# Reshaping a minibinder against a UspA domain-containing protein

The target is a UspA domain-containing protein from the TACK group.

Target sequence: MKKSLYMNILVPLDGSKYSEKALIHACEMAKNYQSRLILVYVVEKSIPINLLDRKEYLEILRKFGNKVLTKGKETATKRGVDSKIVMKEGNVSSEIIKLAKKEQCNMIIVGSKGLGSAARLFLGSVSNKLANNSTCSILIVK

Starting binder: SEEELIQDIVSAFAGDPDVTVGKPVEASIAFKDENGKRVIRRIRVQKVKQKDGSKPKPVATLLN

In silico complex, binder last:
């Protein structure tokens, strides 16, 4: 009966060890409740760069995001968990909240910190914005 | 319910290699309560040895 409570679980990934820990926890929940995981990478378009370099920068991020998502799907598959990968572009927290609604996710499981937190504070601040702004349950894993 | 949500989350820590006996991990849980209010709970999870020798099981402490 708990299967319907956690039918879809959203896991934002950014390639960091923190998002990988969040994915492992999500896999364990999914095994317990036969959930499907939605793995998302968001290409952040608001990073200021000059226009001449923007196209190349976004292509690098898309390539990196594809590797992150592919590895995440492989991890879920090895753990016996069904998963779907999704790439979005835009504001990270906004795209995650929108996707959670679109996919009817009951829970978002996210890491407390992100990749290169000193140079980019994106995933850490994203977890706080999700905790305060999302309508579904949020688990922040340290 | 809040208790059921926390228990579901805590049980999933069984597979976390970073959570061992005597080495706790913290997590934060944000959810809507029965009145629609946003609630944030902080928990500390560690594994506890079982008397029958089975695998240590995760146990949570609410930190509020």
């Amino acid at each position: 009966m708990k299967k319907s409570l956690y039918m879809n679980i959203l896991v934002p990934l950014d390639g960091s060890k923190y998002s990988e820990k969040a994915l492992i926890h999500a896999c364990e929940m999914a095994k317990n409740y036969q959930s499907r995981l939605i793995l998302v990478y968001v290409v952040e378009k608001s990073i200021p760069i000059n226009l001449l370099d923007r196209k190349e920068y976004l292509e690098i991020l898309r390539k990196f995001g594809n590797k992150v998502l592919t590895k995440g799907k492989e991890t879920a598959t090895k753990r016996g968990v069904d998963s779907k990968i999704v790439m979005k572009e835009g504001n990270v927290s906004s795209e995650i909240i929108k996707l959670a609604k679109k996919e009817q996710c009951n829970m978002i499981i996210v890491g407390s910190k992100g990749l290169g937190s000193a140079a980019r504070l994106f995933l850490g601040s994203v977890s706080n914005k999700l905790a305060n702004n999302s309508t579904c349950s949020i688990l922040i894993v340290k | 319910s809040e208790e059921e949500l926390i228990q579901d989350i805590v049980s999933a820590f069984a597979g976390d290699p970073d959570v061992t006996v005597g080495k706790p991990v913290e997590a934060s849980i944000a959810f809507k309560d029965e009145n629609g209010k946003r609630v944030i709970r902080r928990i500390r999870v560690q594994k506890v040895k079982q008397k029958d020798g089975s695998k240590p099981k995760p146990v949570a402490t609410l930190l509020n």

All structures and binding effects here are computed by a model, not measured.

## The binder's first strand

What happens when the binder takes P24→S in a loop and S28→M in its first strand?

Result: The design ranks higher and becomes the parent for further swaps. Position 28 keeps its backbone hydrogen bond and packing with target I140, while methionine also reaches target F122 and L123. Position 24 makes no lasting contact either way. Covering that hydrophobic patch is a plausible benefit, though the swaps are not tested separately.

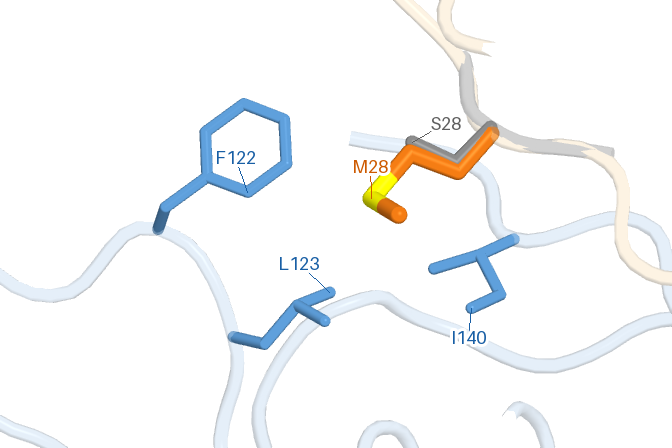
S28→M beside target F122, L123 and I140, with the old side chain gray, the new one orange and target residues blue. Throughout, dashed lines are the polar contacts of just the one model drawn; a bond that most other predictions lack is treated as absent in the text.

How does F31→I, further along the strand, fare?

Result: Predicted affinity falls sharply, and the parent stays. Phenylalanine rests against target S137, which isoleucine only grazes. The shorter, branched side chain probably cannot replace the ring's broad face.

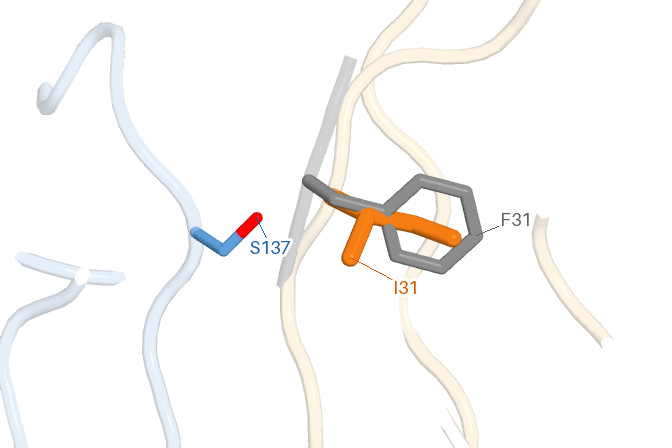
F31→I beside target S137.

What about F31→Y at the same position?

Result: This is a predicted gain, and Y31 carries forward. Tyrosine keeps the aromatic ring and lies against target S137, as phenylalanine does. The contacts do not explain what its hydroxyl adds.

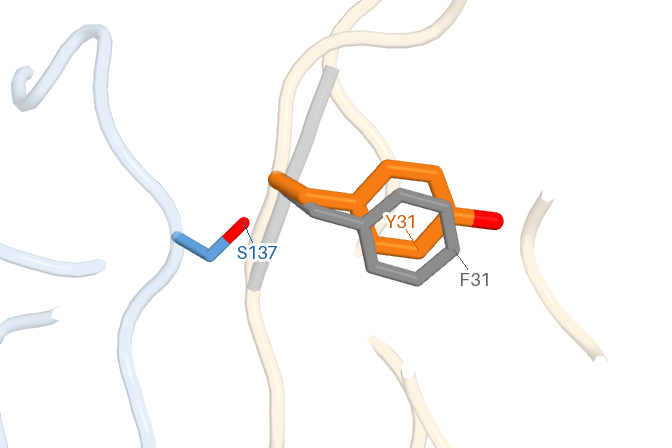
F31→Y next to target S137.

## The helix and the strands

What comes of pairing D8→K in the binder's helix with R42→Q in its second strand?

Result: The design ranks lower and is dropped. Binder D8 forms a salt bridge with target K2 and hydrogen bonds with target Y6 and Y33. Lysine trades these for packing against target M7 and Y33, while position 42 gains only glancing contacts. Reversing the charge near a target lysine may contribute to the loss.

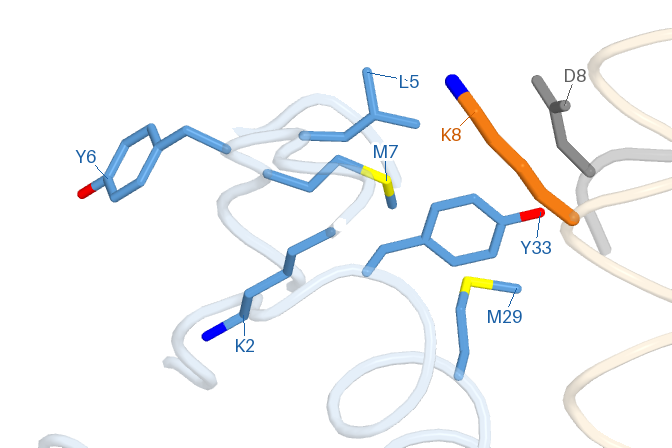
D8→K among target K2, Y6, M7 and Y33.

And D8→H, together with I40→F in the second strand?

Result: The pair is inferior by the score, so the parent stands. Histidine keeps a hydrogen bond to target Y6 but loses the salt bridge to target K2. Binder F40 touches target N132 as well as A131, yet that broader contact does not make the combination pay.

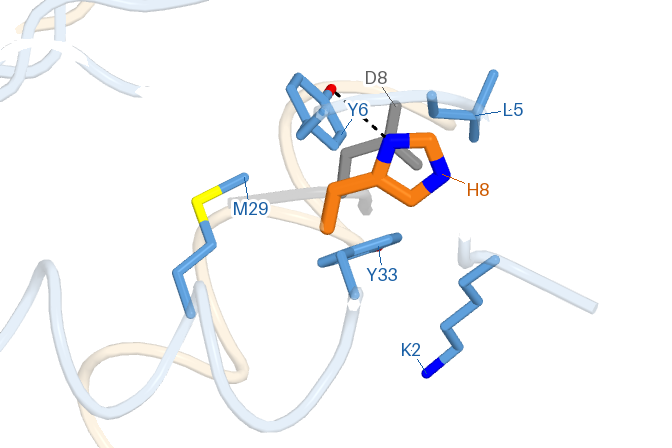
D8→H near target K2, Y6 and Y33.

What does A12→M, one helical turn past position 8, do?

Result: It brings a large predicted loss, and alanine stays. Alanine touches target H25, and methionine adds target M29 and L139, but binder D8 loses its salt bridge to target K2. The extra bulk may change how the helix sits, trading an existing interaction for new ones.

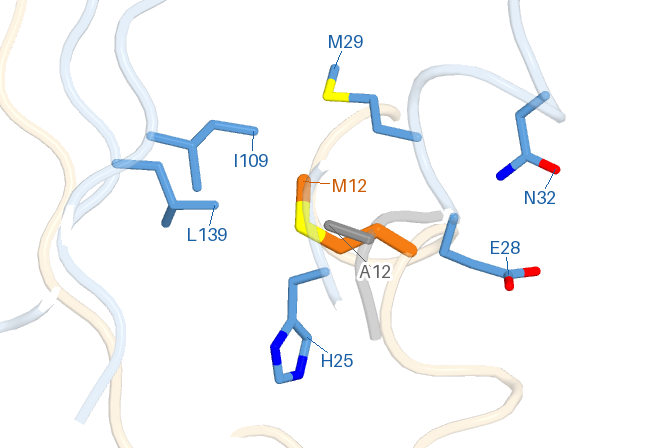
A12→M among target H25, M29 and L139.

How does the first strand respond to E26→Q?

Result: The design ranks far lower and is set aside. Glutamate forms a salt bridge with target K142, whereas glutamine only brushes target K142 and F122. Since the two side chains are similar in size, the missing charge is the likely cause.

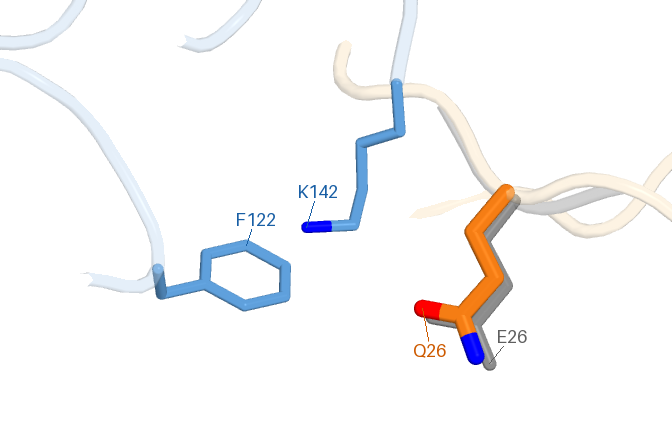
E26→Q beside target F122 and K142.

What if S11→H in the helix accompanies Y31→S in the first strand?

Result: Predicted affinity falls steeply, and neither swap is kept. Binder S11 sits against target N32 and binder Y31 against target S137, and both replacements make only faint contact. Losing the ring at 31 fits the F31→I outcome, although histidine may share the blame.

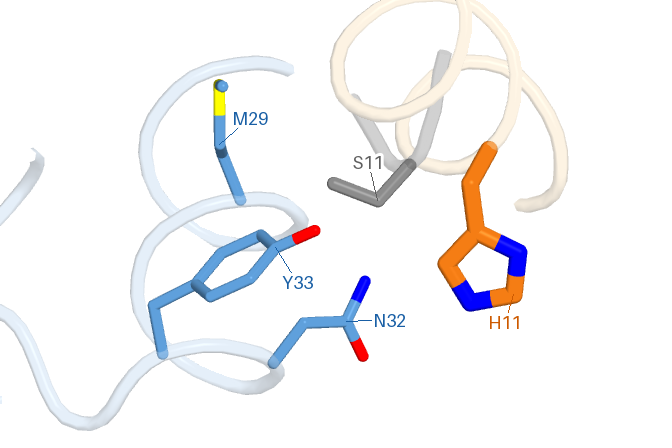
S11→H near target M29, N32 and Y33.

Where does E4→A in the helix, combined with Y31→Q, land?

Result: It ranks far below the parent, which stays. Position 4 loses only a marginal contact with target K2. Glutamine still meets target S137 and even adds a hydrogen bond to it, while binder D8 loses its hydrogen bond to target Y6. A polar contact seems a poor substitute for the ring, but the second swap leaves that uncertain.

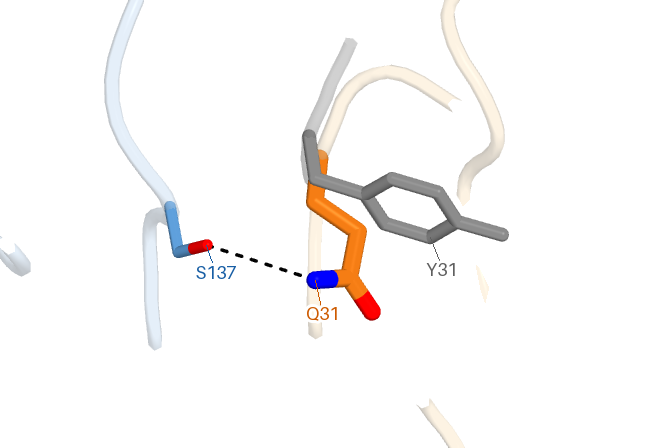
Y31→Q beside target S137.

## The end of the helix and its loop

What follows from S11→V in the helix and G15→H in the next loop?

Result: Predicted affinity rises, making this the new parent. Valine keeps serine's contact with target N32 and adds the hydrophobic target M29. Glycine scarcely reaches target E28, whereas histidine lies against it and forms a hydrogen bond. Both changes make chemical sense, and either or both could account for the gain.

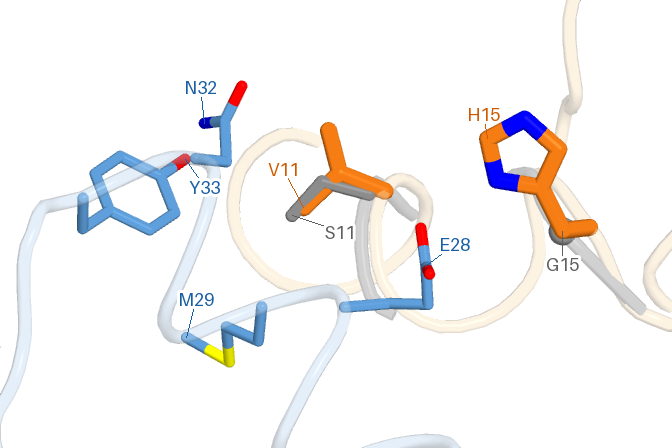
S11→V and G15→H with target E28, M29, N32 and Y33.

## Along the strands and back to the helix

What is the effect of A27→I in the first strand?

Result: The design is far inferior by the score and is discarded. Alanine skims target L139 and I140, while isoleucine settles against L139. Elsewhere, binder L5 loses its packing with target S137, as does binder D8 with target K2. The larger side chain may disturb the helix's fit.

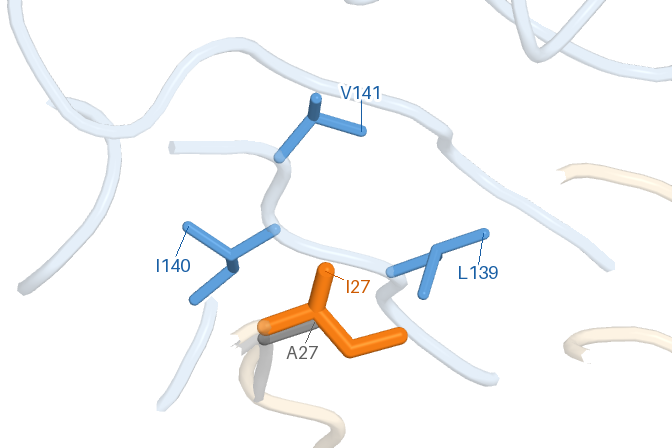
A27→I beside target L139, I140 and V141.

How does K32→A, on the same strand, compare?

Result: Predicted affinity is essentially unchanged, so the parent remains. Lysine leans on target T135, which alanine hardly reaches, suggesting that this contact matters little. Binder Y31 also loses its packing with target S137, so that contact alone may not explain the ring's value.

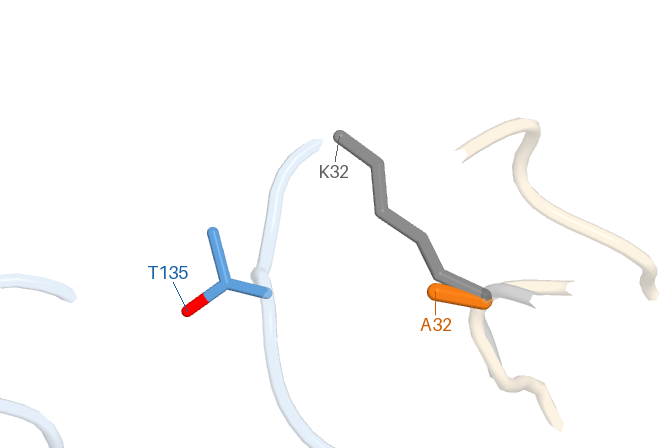
K32→A next to target T135.

What do two charge-preserving swaps, D8→E in the helix and R42→K in the second strand, produce?

Result: They give a predicted loss and are not kept. Glutamate retains hydrogen bonds to target Y6 and Y33 but lacks the salt bridge to target K2, and binder I9 loses target M107 and L139. Binder K42 meets target F122 more fully than arginine does. Length may matter alongside charge at position 8, though the swap is not isolated.

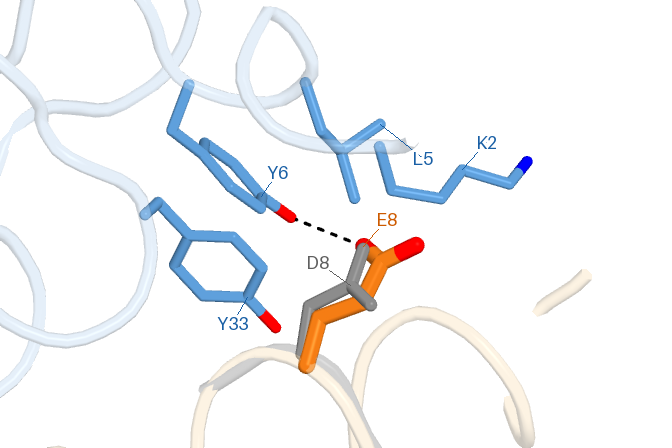
D8→E among target K2, L5, Y6 and Y33.

What happens with one swap in each strand, E26→Y and R38→N?

Result: This design ranks much lower, leaving the parent in place. Binder R38 hydrogen bonds to the target backbone from A131 through S134, while the shorter asparagine bonds only to N132. In this parent, binder E26 only grazes target K142, as does tyrosine. The lost arginine network is a plausible cause, but replacing E26 alone has already proved costly.

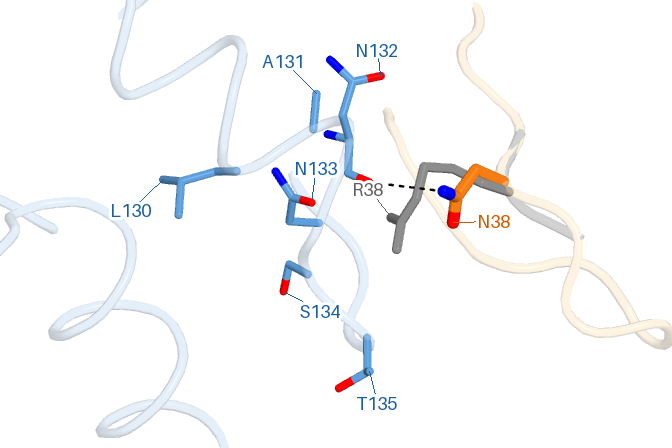
R38→N beside target A131, N132, N133 and S134.

How does the first strand take A30→I?

Result: Predicted affinity falls a long way, and A30 is retained. Alanine nestles against target A131 and I138. Isoleucine keeps the backbone hydrogen bond to I138 but loses that packing, and the binder shifts on the target. The space appears too tight for a branched side chain.

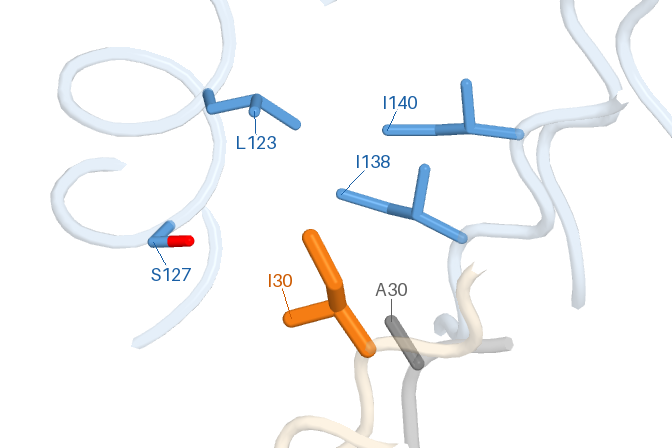
A30→I near target L123, S127, I138 and I140, with the old binder laid onto the new pose.

What about D8→A in the helix with M28→S, which restores the strand's original serine?

Result: The combination ranks lower and is dropped. Alanine touches target Y6, M29 and Y33 but lacks aspartate's salt bridge and hydrogen bonds. Serine keeps target F122 and I140 while losing target L123. Either change could contribute to the loss.

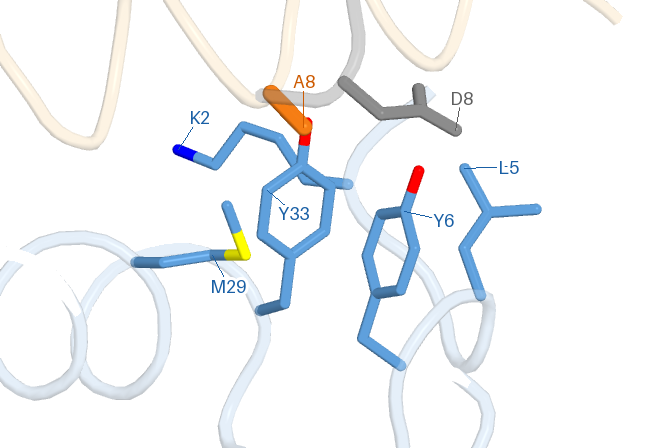
D8→A among target K2, Y6, M29 and Y33.

## What this target wants from a binder

The best design carries P24→S, S28→M, F31→Y, S11→V and G15→H. It ranks far higher than the start, and its interface is predicted with confidence.

Final binder: SEEELIQDIVVAFAHDPDVTVGKSVEAMIAYKDENGKRVIRRIRVQKVKQKDGSKPKPVATLLN

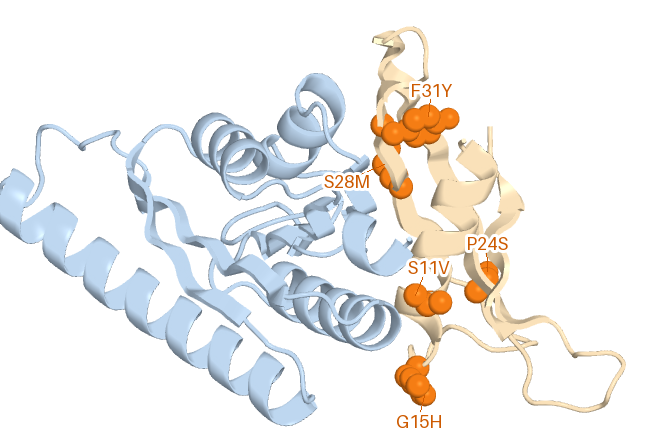
The final complex, with the target pale blue, the binder pale orange and side chains that differ from the start as orange spheres.

The predictions favor a binder strand that pairs with the target's backbone, joining binder positions 28 and 30 to target I140 and I138. Along it they prefer small alanines at 27 and 30, glutamate at 26 near target K142, and an aromatic ring at 31, with tyrosine ahead of phenylalanine. Methionine at 28 covers target F122 and L123, and a long arginine at 38 reaches the target backbone from A131 to S134, though both are tested only in paired swaps.

On the helix side, the favored binder has aspartate at 8 facing target K2, hydrophobic I9 and F13 against target L139, and alanine at 12. Valine at 11 and histidine at 15 are favored as a pair, reaching target M29 and E28 respectively.

The predictions argue against adding bulk at binder positions 12, 27 or 30, removing the ring at 31, or neutralizing 26. Every design that replaces binder D8 also ranks lower, although each carries a second swap. Binder K32, by contrast, can be trimmed to alanine with little predicted effect.